Designing a minibinder against a SWIM-type domain protein

This site asks one small protein to satisfy two kinds of chemistry. Exposed tryptophan, leucine and methionine side chains offer nonpolar surface to bury, while nearby lysines and acids need polar partners or access to water. The target is a SWIM-type domain-containing protein from Methanosarcinaceae. Every structure and binding outcome here comes from computation, not experiment.

Target sequence: MPSESKDADPFKELRWSDLQDWAGGKATAKGMKYQDEERVKEIKRTPEDSLIARVQGTKTYFTEVSLENGELSSTCTCPVEHDCKHGVATVLEYLELVEQGEEVLVAAEGDPLILMARQGPALKDGETRDSHQVFRTELKESLEQMEKEELIDLLMNLSDRDSLLSRHLRDMLNLASGDTEGTVGDIYTELEEL

Starting binder, 82 residues: FRFRRLFNSGNYDEFFREMAKFMENVFEEMKREGEDEEDLREIEELIKRFMQLMQKYPGEEGFKEAEKIMKEFMDIVDDDDD

Predicted complex (target, then binder):
């Protein structure tokens, strides 16, 4: 029998009861309003058939929604962290785009949206040594798959938000005397030690 | 438009029934959590209007008014912060 896994889309079979069973009635209603207000700013599918999205609330949040064996789950950079209204909004946005016949792209390896959605919580109290090592391994693998231009963009964005990183980069530039090849190599080495 | 896809399991009648059940489930959840009595009354009134709409205009004629009711419903539920 021919495989139709790539064209099969279990999200299309979701009903309102599925969303309520997953996230609860109130979060489902709040997600409806979020999607209606066009707060889902960017949405893609992943190679694992999950959805990832950038959702604008009080802050910008990054959400990943998975549907495995009919069971919804989500993670998000918001304070709720799991199964939140941002996840509901993401599902609703996806379903609206599909109904409109619009294409929802599959994120390429190293896509910044994947990195942001899977960056993990900054939970200092909940972090273990094992989870930290898993994070570092996954981060290294993701960075190794990124193109040079994407790495440069990532570094620029991080330096804008982190004064210590900015200072390190400035110091490296002063030492390099304008040699861009050496500068790029030094920056990459610094990232690996983070 | 945003809920039309999820409730398309048959026809407009089923869509309205599922949406009404959704609103009733949220109402019961808010009641169990001890939400403000004024908000509960407003939600209950919206549910009654929605049920009456289903009886009078069970097809596409009622869809526009149903969207208005749902928007009012969502506004009441979304009084919380982010």
């Amino acid at each position: 029998m021919p495989s139709e896994s790539k064209d099969a889309d279990p999200f299309k079979e979701l009903r309102w009861s599925d969303l309520q069973d997953w996230a609860g009635g109130k979060a489902t209603a709040k997600g409806m309003k979020y999607q209606d207000e066009e707060r889902v700013k960017e949405i893609k599918r992943t190679p694992e058939d999950s959805l990832i999205a950038r959702v604008q609330g009080t802050k910008t949040y990054f959400t990943e929604v998975s549907l495995e064996n009919g069971e919804l789950s989500s993670t998000c950079t918001c304070p709720v962290e799991h199964d939140c209204k941002h996840g509901v909004a993401t599902v609703l946005e996806y379903l609206e785009l599909v109904e409109q016949g619009e294409e929802v792209l599959v994120a390429a390896e190293g896509d910044p949206l994947i990195l942001m959605a899977r960056q993990g919580p900054a939970l200092k109290d909940g972090e273990t040594r094992d989870s930290h090592q898993v994070f570092r391994t996954e981060l290294k693998e993701s960075l190794e798959q990124m193109e040079k231009e994407e790495l440069i963009d990532l570094l620029m964005n991080l330096s804008d938000r982190d004064s210590l990183l900015s200072r390190h980069l400035r110091d490296m530039l002063n030492l390099a005397s304008g040699d861009t090849e050496g500068t790029v190599g030094d920056i990459y080495t610094e990232l690996e030690e983070l | 438009f945003r809920f039309r896809r999820l409730f398309n399991s048959g026809n407009y009648d089923e869509f309205f029934r599922e949406m009404a059940k959704f609103m009733e489930n949220v109402f019961e959840e808010m009641k169990r959590e001890g939400e403000d009595e004024e908000d509960l009354r407003e939600i209950e009134e919206l549910i009654k209007r929605f049920m009456q709409l289903m009886q009078k205009y069970p097809g596409e004629e009622g869809f526009k008014e149903a969207e208005k009711i749902m928007k009012e419903f969502m506004d009441i539920v979304d009084d919380d912060d982010d």

Initially, binder helix 1 rests on target W16 and L95. Helix 2 lays F22 across target G25, T28, A29 and M32, with acidic residues around target K26. Helix 4 meets target M32 and K33 and leads into an acidic tail. Swaps always name binder residues, and each variant is compared with the parent, the best design so far.

Variant 1. F1S with D82Q is computed to be unfavorable. Position 1 only grazes target E96 with either side chain. At the other end, D82 hydrogen-bonds to target T58 and Y61, whereas glutamine merely brushes G57 and T58. Those lost bonds are a plausible cause, though the swaps are not separated.

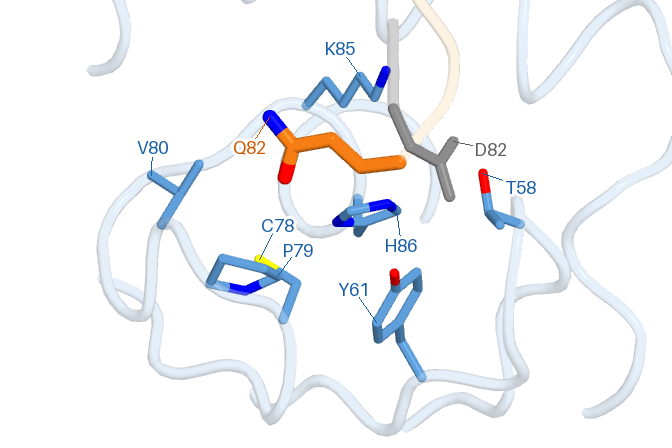
D82Q near target T58, Y61 and K85, with the old side chain gray, the new one orange and target residues blue. Each close-up shows one of several predicted models, with close polar atoms joined by dashes; a bond that most other predictions lack is treated as absent in the text.

Variant 2. D78W is predicted to be strongly deleterious. D78, just past helix 4, lies against target K33 and forms a salt bridge with it. Tryptophan removes the charge and adds a bulky ring among lysines. Either could matter, but the complex cannot be modelled reliably.

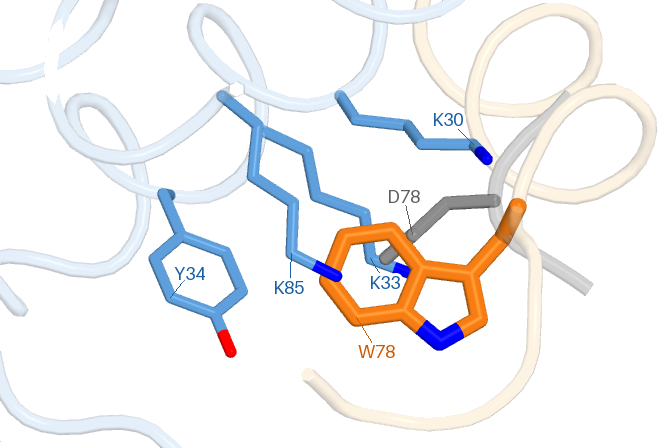
D78W beside target K30, K33, Y34 and K85.

Variant 3. With R2Q and E29D, predicted binding is much weaker. In the parent, R2 in helix 1 pairs with target D36, while E29 in helix 2 hydrogen-bonds to the backbone of target G25 and K26. Glutamine lacks the charge and aspartate may lack the reach, but no dependable structure emerges to apportion blame.

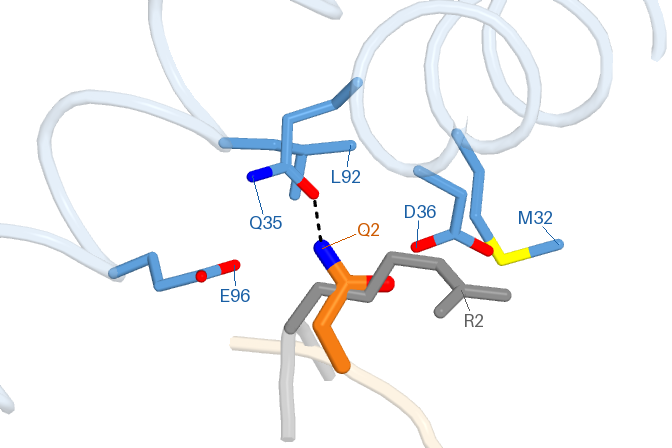
R2Q near target Q35, D36 and E96.

Variant 4. L6I, in helix 1, is predicted to be beneficial. Leucine touches target W16 and L95, while isoleucine keeps only L95. The branched isomer may seat the helix better, though the contacts alone do not explain the gain. This variant becomes the parent.

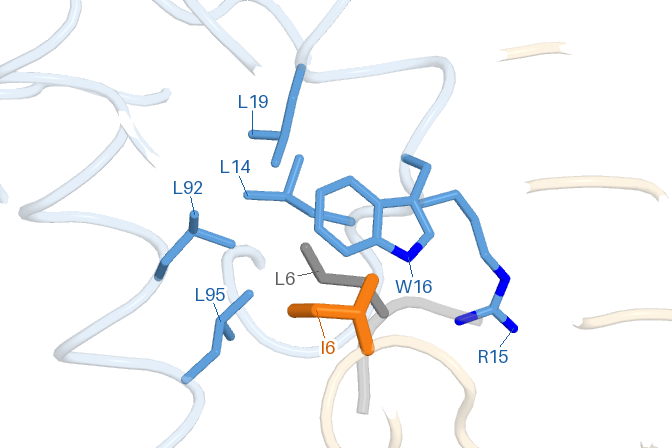
L6I near target W16, L92 and L95.

Variant 5. M74F, in helix 4, is computed to be unfavorable. Methionine lies across target M32 and K33; phenylalanine contacts A29 and M32 instead. Binder K71 also loses its salt bridge to target D36, and binder V77 leaves target K30. A rigid ring may nudge the helix where a flexible chain adapts.

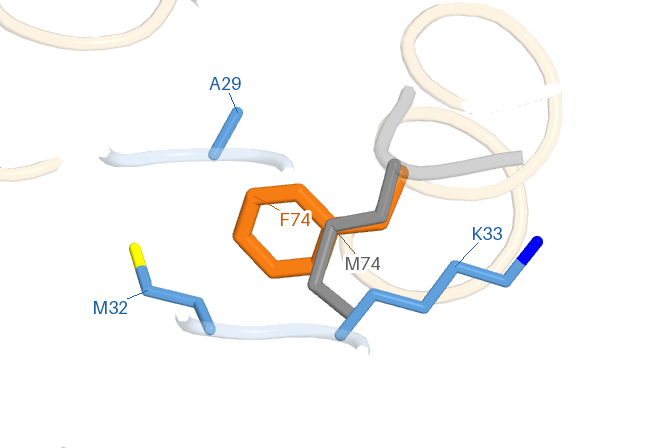
M74F against target A29, M32 and K33.

Variant 6. R2A with R5H is predicted to be neutral, so the parent stays. Alanine gives up arginine's salt bridges to target D36 and E96 and touches L92, while position 5 remains against target E99. These helix 1 charges appear dispensable, which makes E29D the likelier culprit in variant 3.

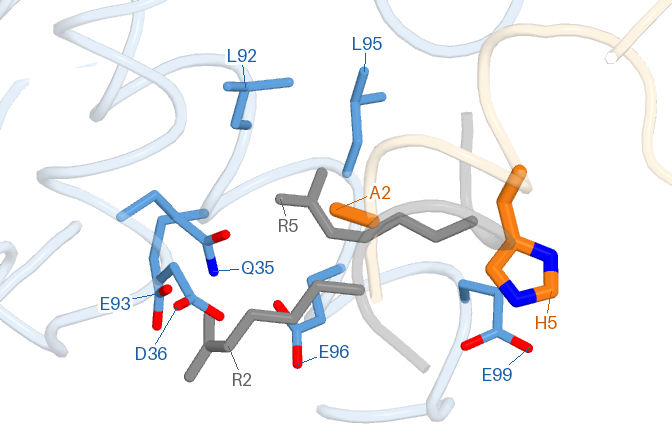
R2A and R5H near target D36, L92, E96 and E99.

Variant 7. Predicted binding is far weaker with E18W and V26L, both in helix 2. In the parent, E18 skims target W16 and V26 sits against target G25. Packing against glycine brings a side chain close to the backbone, so leucine may not fit. Without a trustworthy model, however, the tryptophan is equally open to suspicion.

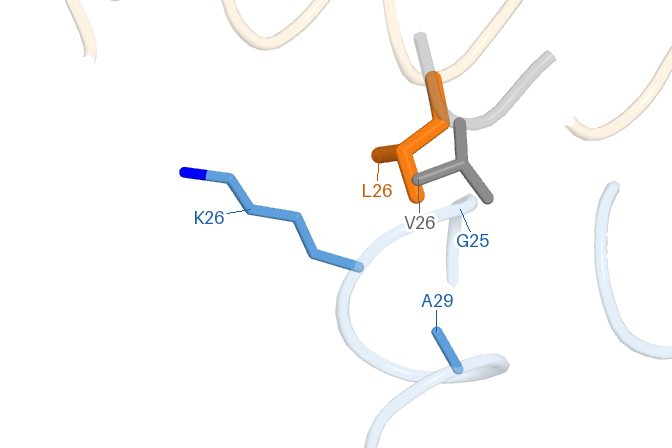
V26L facing target G25, K26 and A29.

Variant 8. M74I is predicted to be deleterious. Isoleucine keeps target K33 but trades M32 for A29, while binder F1 picks up target D36. Since phenylalanine also fares worse, hydrophobicity alone seems insufficient here, and methionine's slender shape may matter.

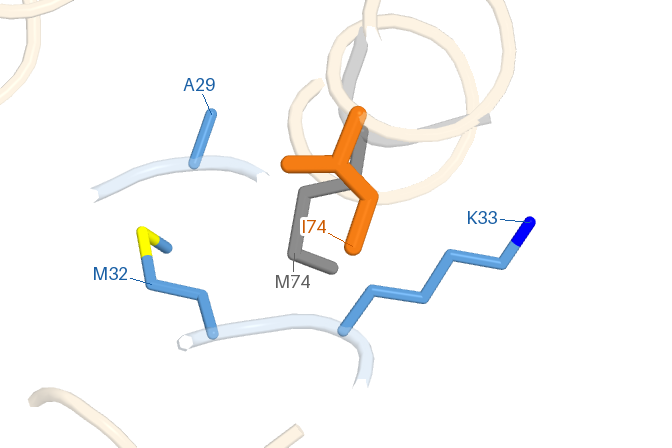
M74I beside target A29, M32 and K33.

Variant 9. E18I leaves predicted binding essentially unchanged. Isoleucine rests on target W16, which glutamate hardly reaches, and binder R2 gains a salt bridge to target E93. Added contacts need not improve a design, and the swap is not kept.

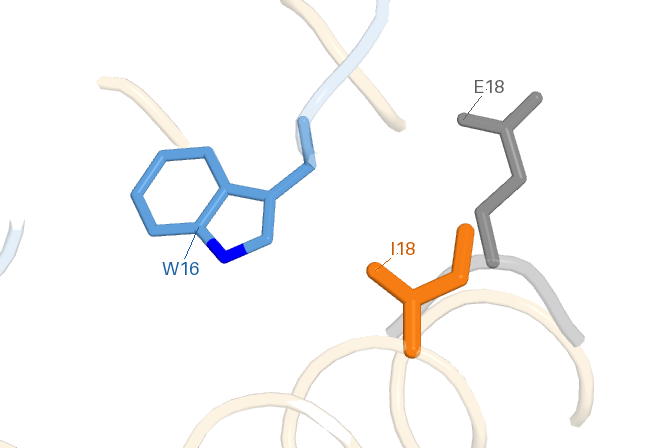
E18I next to target W16.

Variant 10. E29K is computed to be highly unfavorable. Glutamate accepts hydrogen bonds from the backbone of target G25 and K26, near the start of a helix, where a negative charge is typically welcome. Lysine cannot accept those bonds and would bring like charge toward K26. That explanation is an inference, since the variant's placement is uncertain.

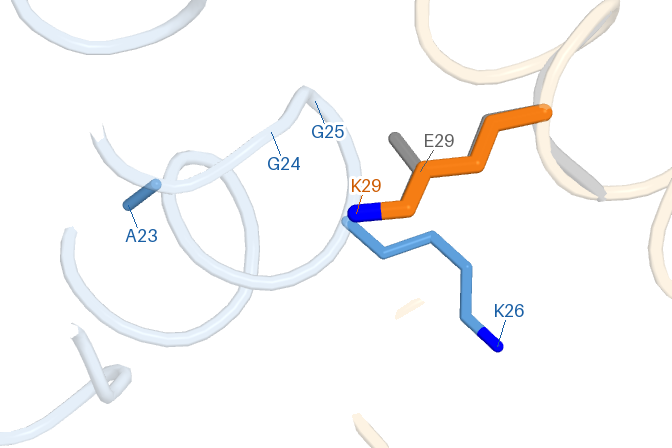
E29K, laid onto the parent's pose, near target G24, G25 and K26.

Variant 11. With E35D, in the loop after helix 2, predicted binding is stronger. Both acids form a salt bridge with target K26, so the contacts do not distinguish them. The shorter chain may give up less freedom on pairing, or suit the loop better. D35 is carried forward.

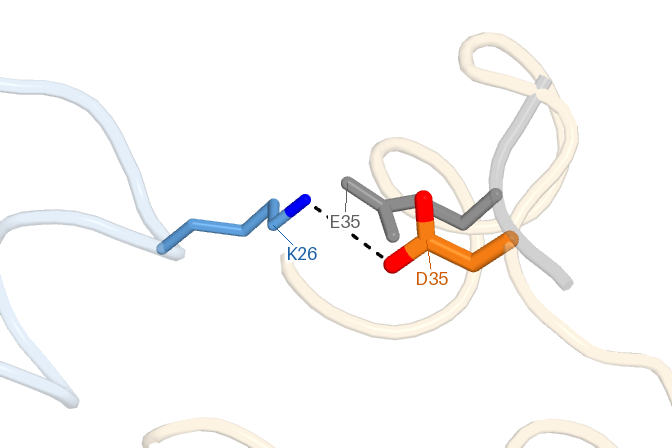
E35D beside target K26.

Variant 12. F7Y with M30I is predicted to be severely deleterious. In this parent, F7 of helix 1 nestles among target L14, R15, W16, L19, L92 and L95. Tyrosine makes no lasting contact, and binder R2 loses target D36 and E96, although binder F1 gains target W16. Position 30 stays on target K26. The added hydroxyl may be hard to bury from this position, but M30I could contribute.

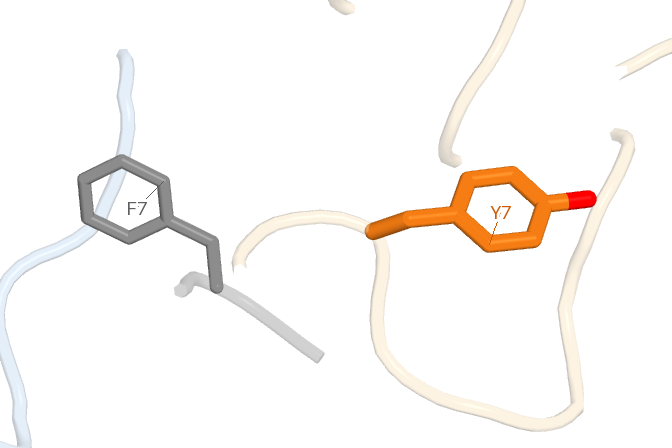
F7Y, with the parent binder laid onto the new pose and no target residue near enough to draw.

Variant 13. R2Y with D82Y is computed to be favorable. The binder shifts, and position 2 leaves target D36 and E96 for the patch described for F7, packing against L14, R15, W16, L19, L92 and L95 and hydrogen-bonding to the L14 backbone. D82 has only glancing contacts in this parent, whereas Y82 lies against target Y61, P79, V80, K85 and H86, and its backbone hydrogen-bonds to Y34, T58 and K85. Binder F1 settles on target L95, E96 and E99, while binder K71 loses target D36. The rings plausibly anchor both ends of the chain, though neither can be credited alone. Both enter the parent.

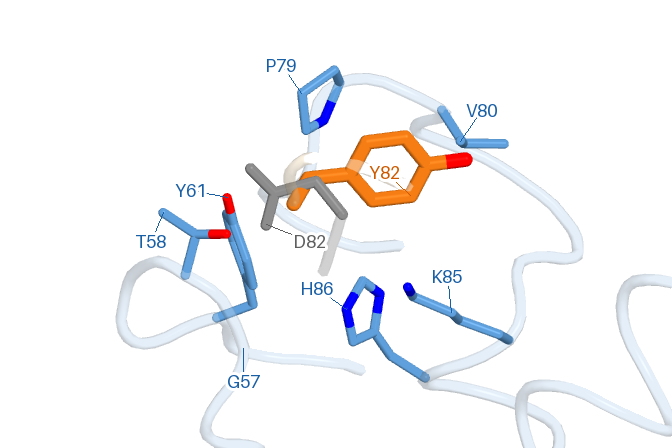
D82Y among target T58, Y61, P79, V80, K85 and H86.

Variant 14. F1S with R5H is predicted to be neutral. Serine gives up packing on target L95, E96 and E99, but touches D36 and bonds to E96 through its backbone. Histidine stays on target E99 without the salt bridge. Binder Y2 exchanges target L14 and R15 for backbone bonds to Q35 and E96, and binder I6 reaches target W16. Gains may offset losses, and the parent stays.

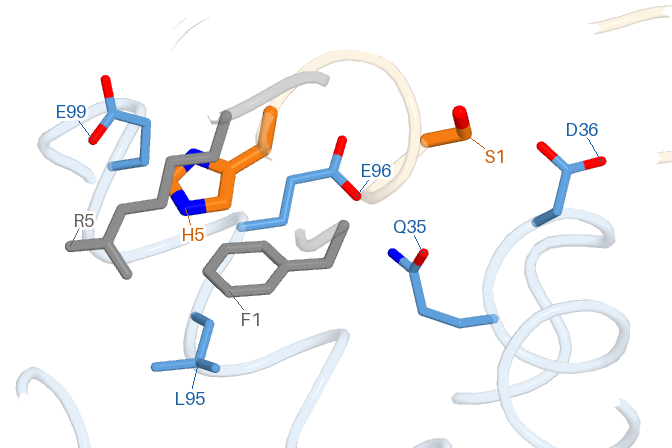
F1S and R5H near target D36, L95, E96 and E99, with the parent binder laid onto the new pose.

Variant 15. D78E makes predicted binding weaker. Aspartate now lies against target K30 and K33 and forms salt bridges with K33 and K85. Glutamate has only a backbone hydrogen bond to K30, and distant binder Y2 loses target L14 and L19. The charge is unchanged, so side-chain length appears to matter.

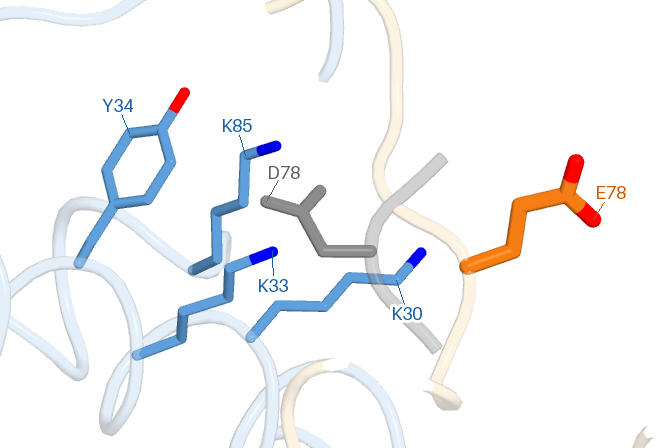
D78E among target K30, K33, Y34 and K85.

Variant 16. D81S with Y82Q is computed to be very unfavorable. Position 81 loses its backbone bond to target T58, and glutamine just grazes target V80, without tyrosine's packing or hydrogen bonds. Binder D80 also loses its salt bridges to target K30 and K85. The tail seems to release as a unit, though either swap could be responsible.

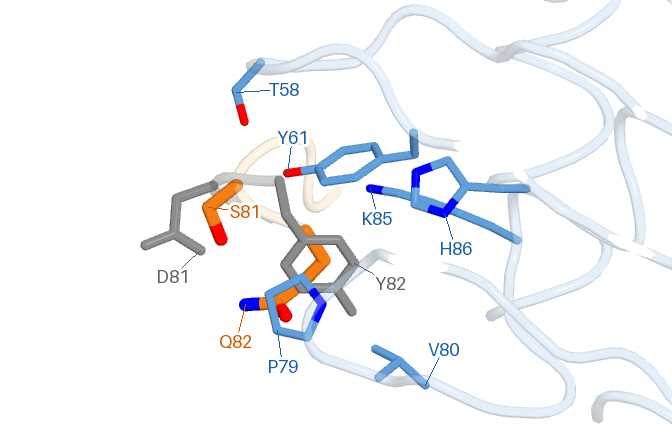
D81S and Y82Q near target T58, Y61, V80 and K85.

Variant 17. M74I, on the present parent, is predicted to be deleterious. Isoleucine keeps target M32 and K33 and adds A29, while binder Y2 trades target L14 and R15 for a bond to the W16 backbone. Local contacts do not explain the loss, but every replacement at 74 touches A29 and fares worse, perhaps through crowding.

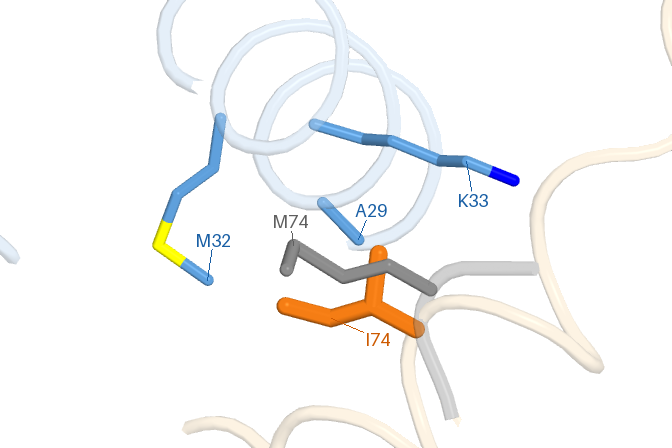
M74I against target A29, M32 and K33.

The best design overall is variant 13, carrying R2Y, L6I, E35D and D82Y. Its modelled interface is confident, and its predicted binding is much stronger than the starting binder's.

Final binder: FYFRRIFNSGNYDEFFREMAKFMENVFEEMKREGDDEEDLREIEELIKRFMQLMQKYPGEEGFKEAEKIMKEFMDIVDDDDY

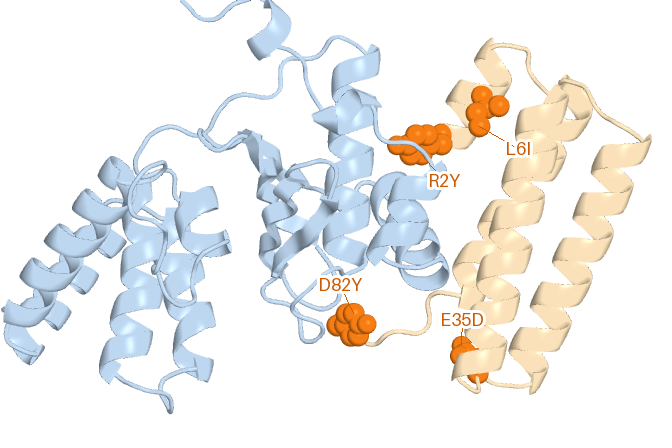
The final complex, with the target pale blue, the binder pale orange and side chains that differ from the start as orange spheres.

The predictions favor aromatic side chains on this target's nonpolar surfaces: binder Y2 in the patch around target W16, L19 and L95, binder Y82 against target Y61, P79 and H86, and binder F3 and F22, never varied, on target W16 and M32. They also favor isoleucine over leucine at binder position 6 and flexible methionine at 74.

Around the target's lysines, they favor acids of the appropriate length: glutamate at binder position 29 for the G25 and K26 backbone, aspartate at 35 for K26, and aspartate at 78 for K33 and K85. Binder E33, D75 and D80 add further salt bridges, while the arginines of helix 1 appear optional.

The swaps to avoid are lysine at 29, phenylalanine or isoleucine at 74, and tryptophan or glutamate at 78. Paired swaps also warn, less specifically, against shortening E29, enlarging residues 18 and 26 together, combining F7Y with M30I, and replacing the tail's D81 and Y82 with neutral polar side chains.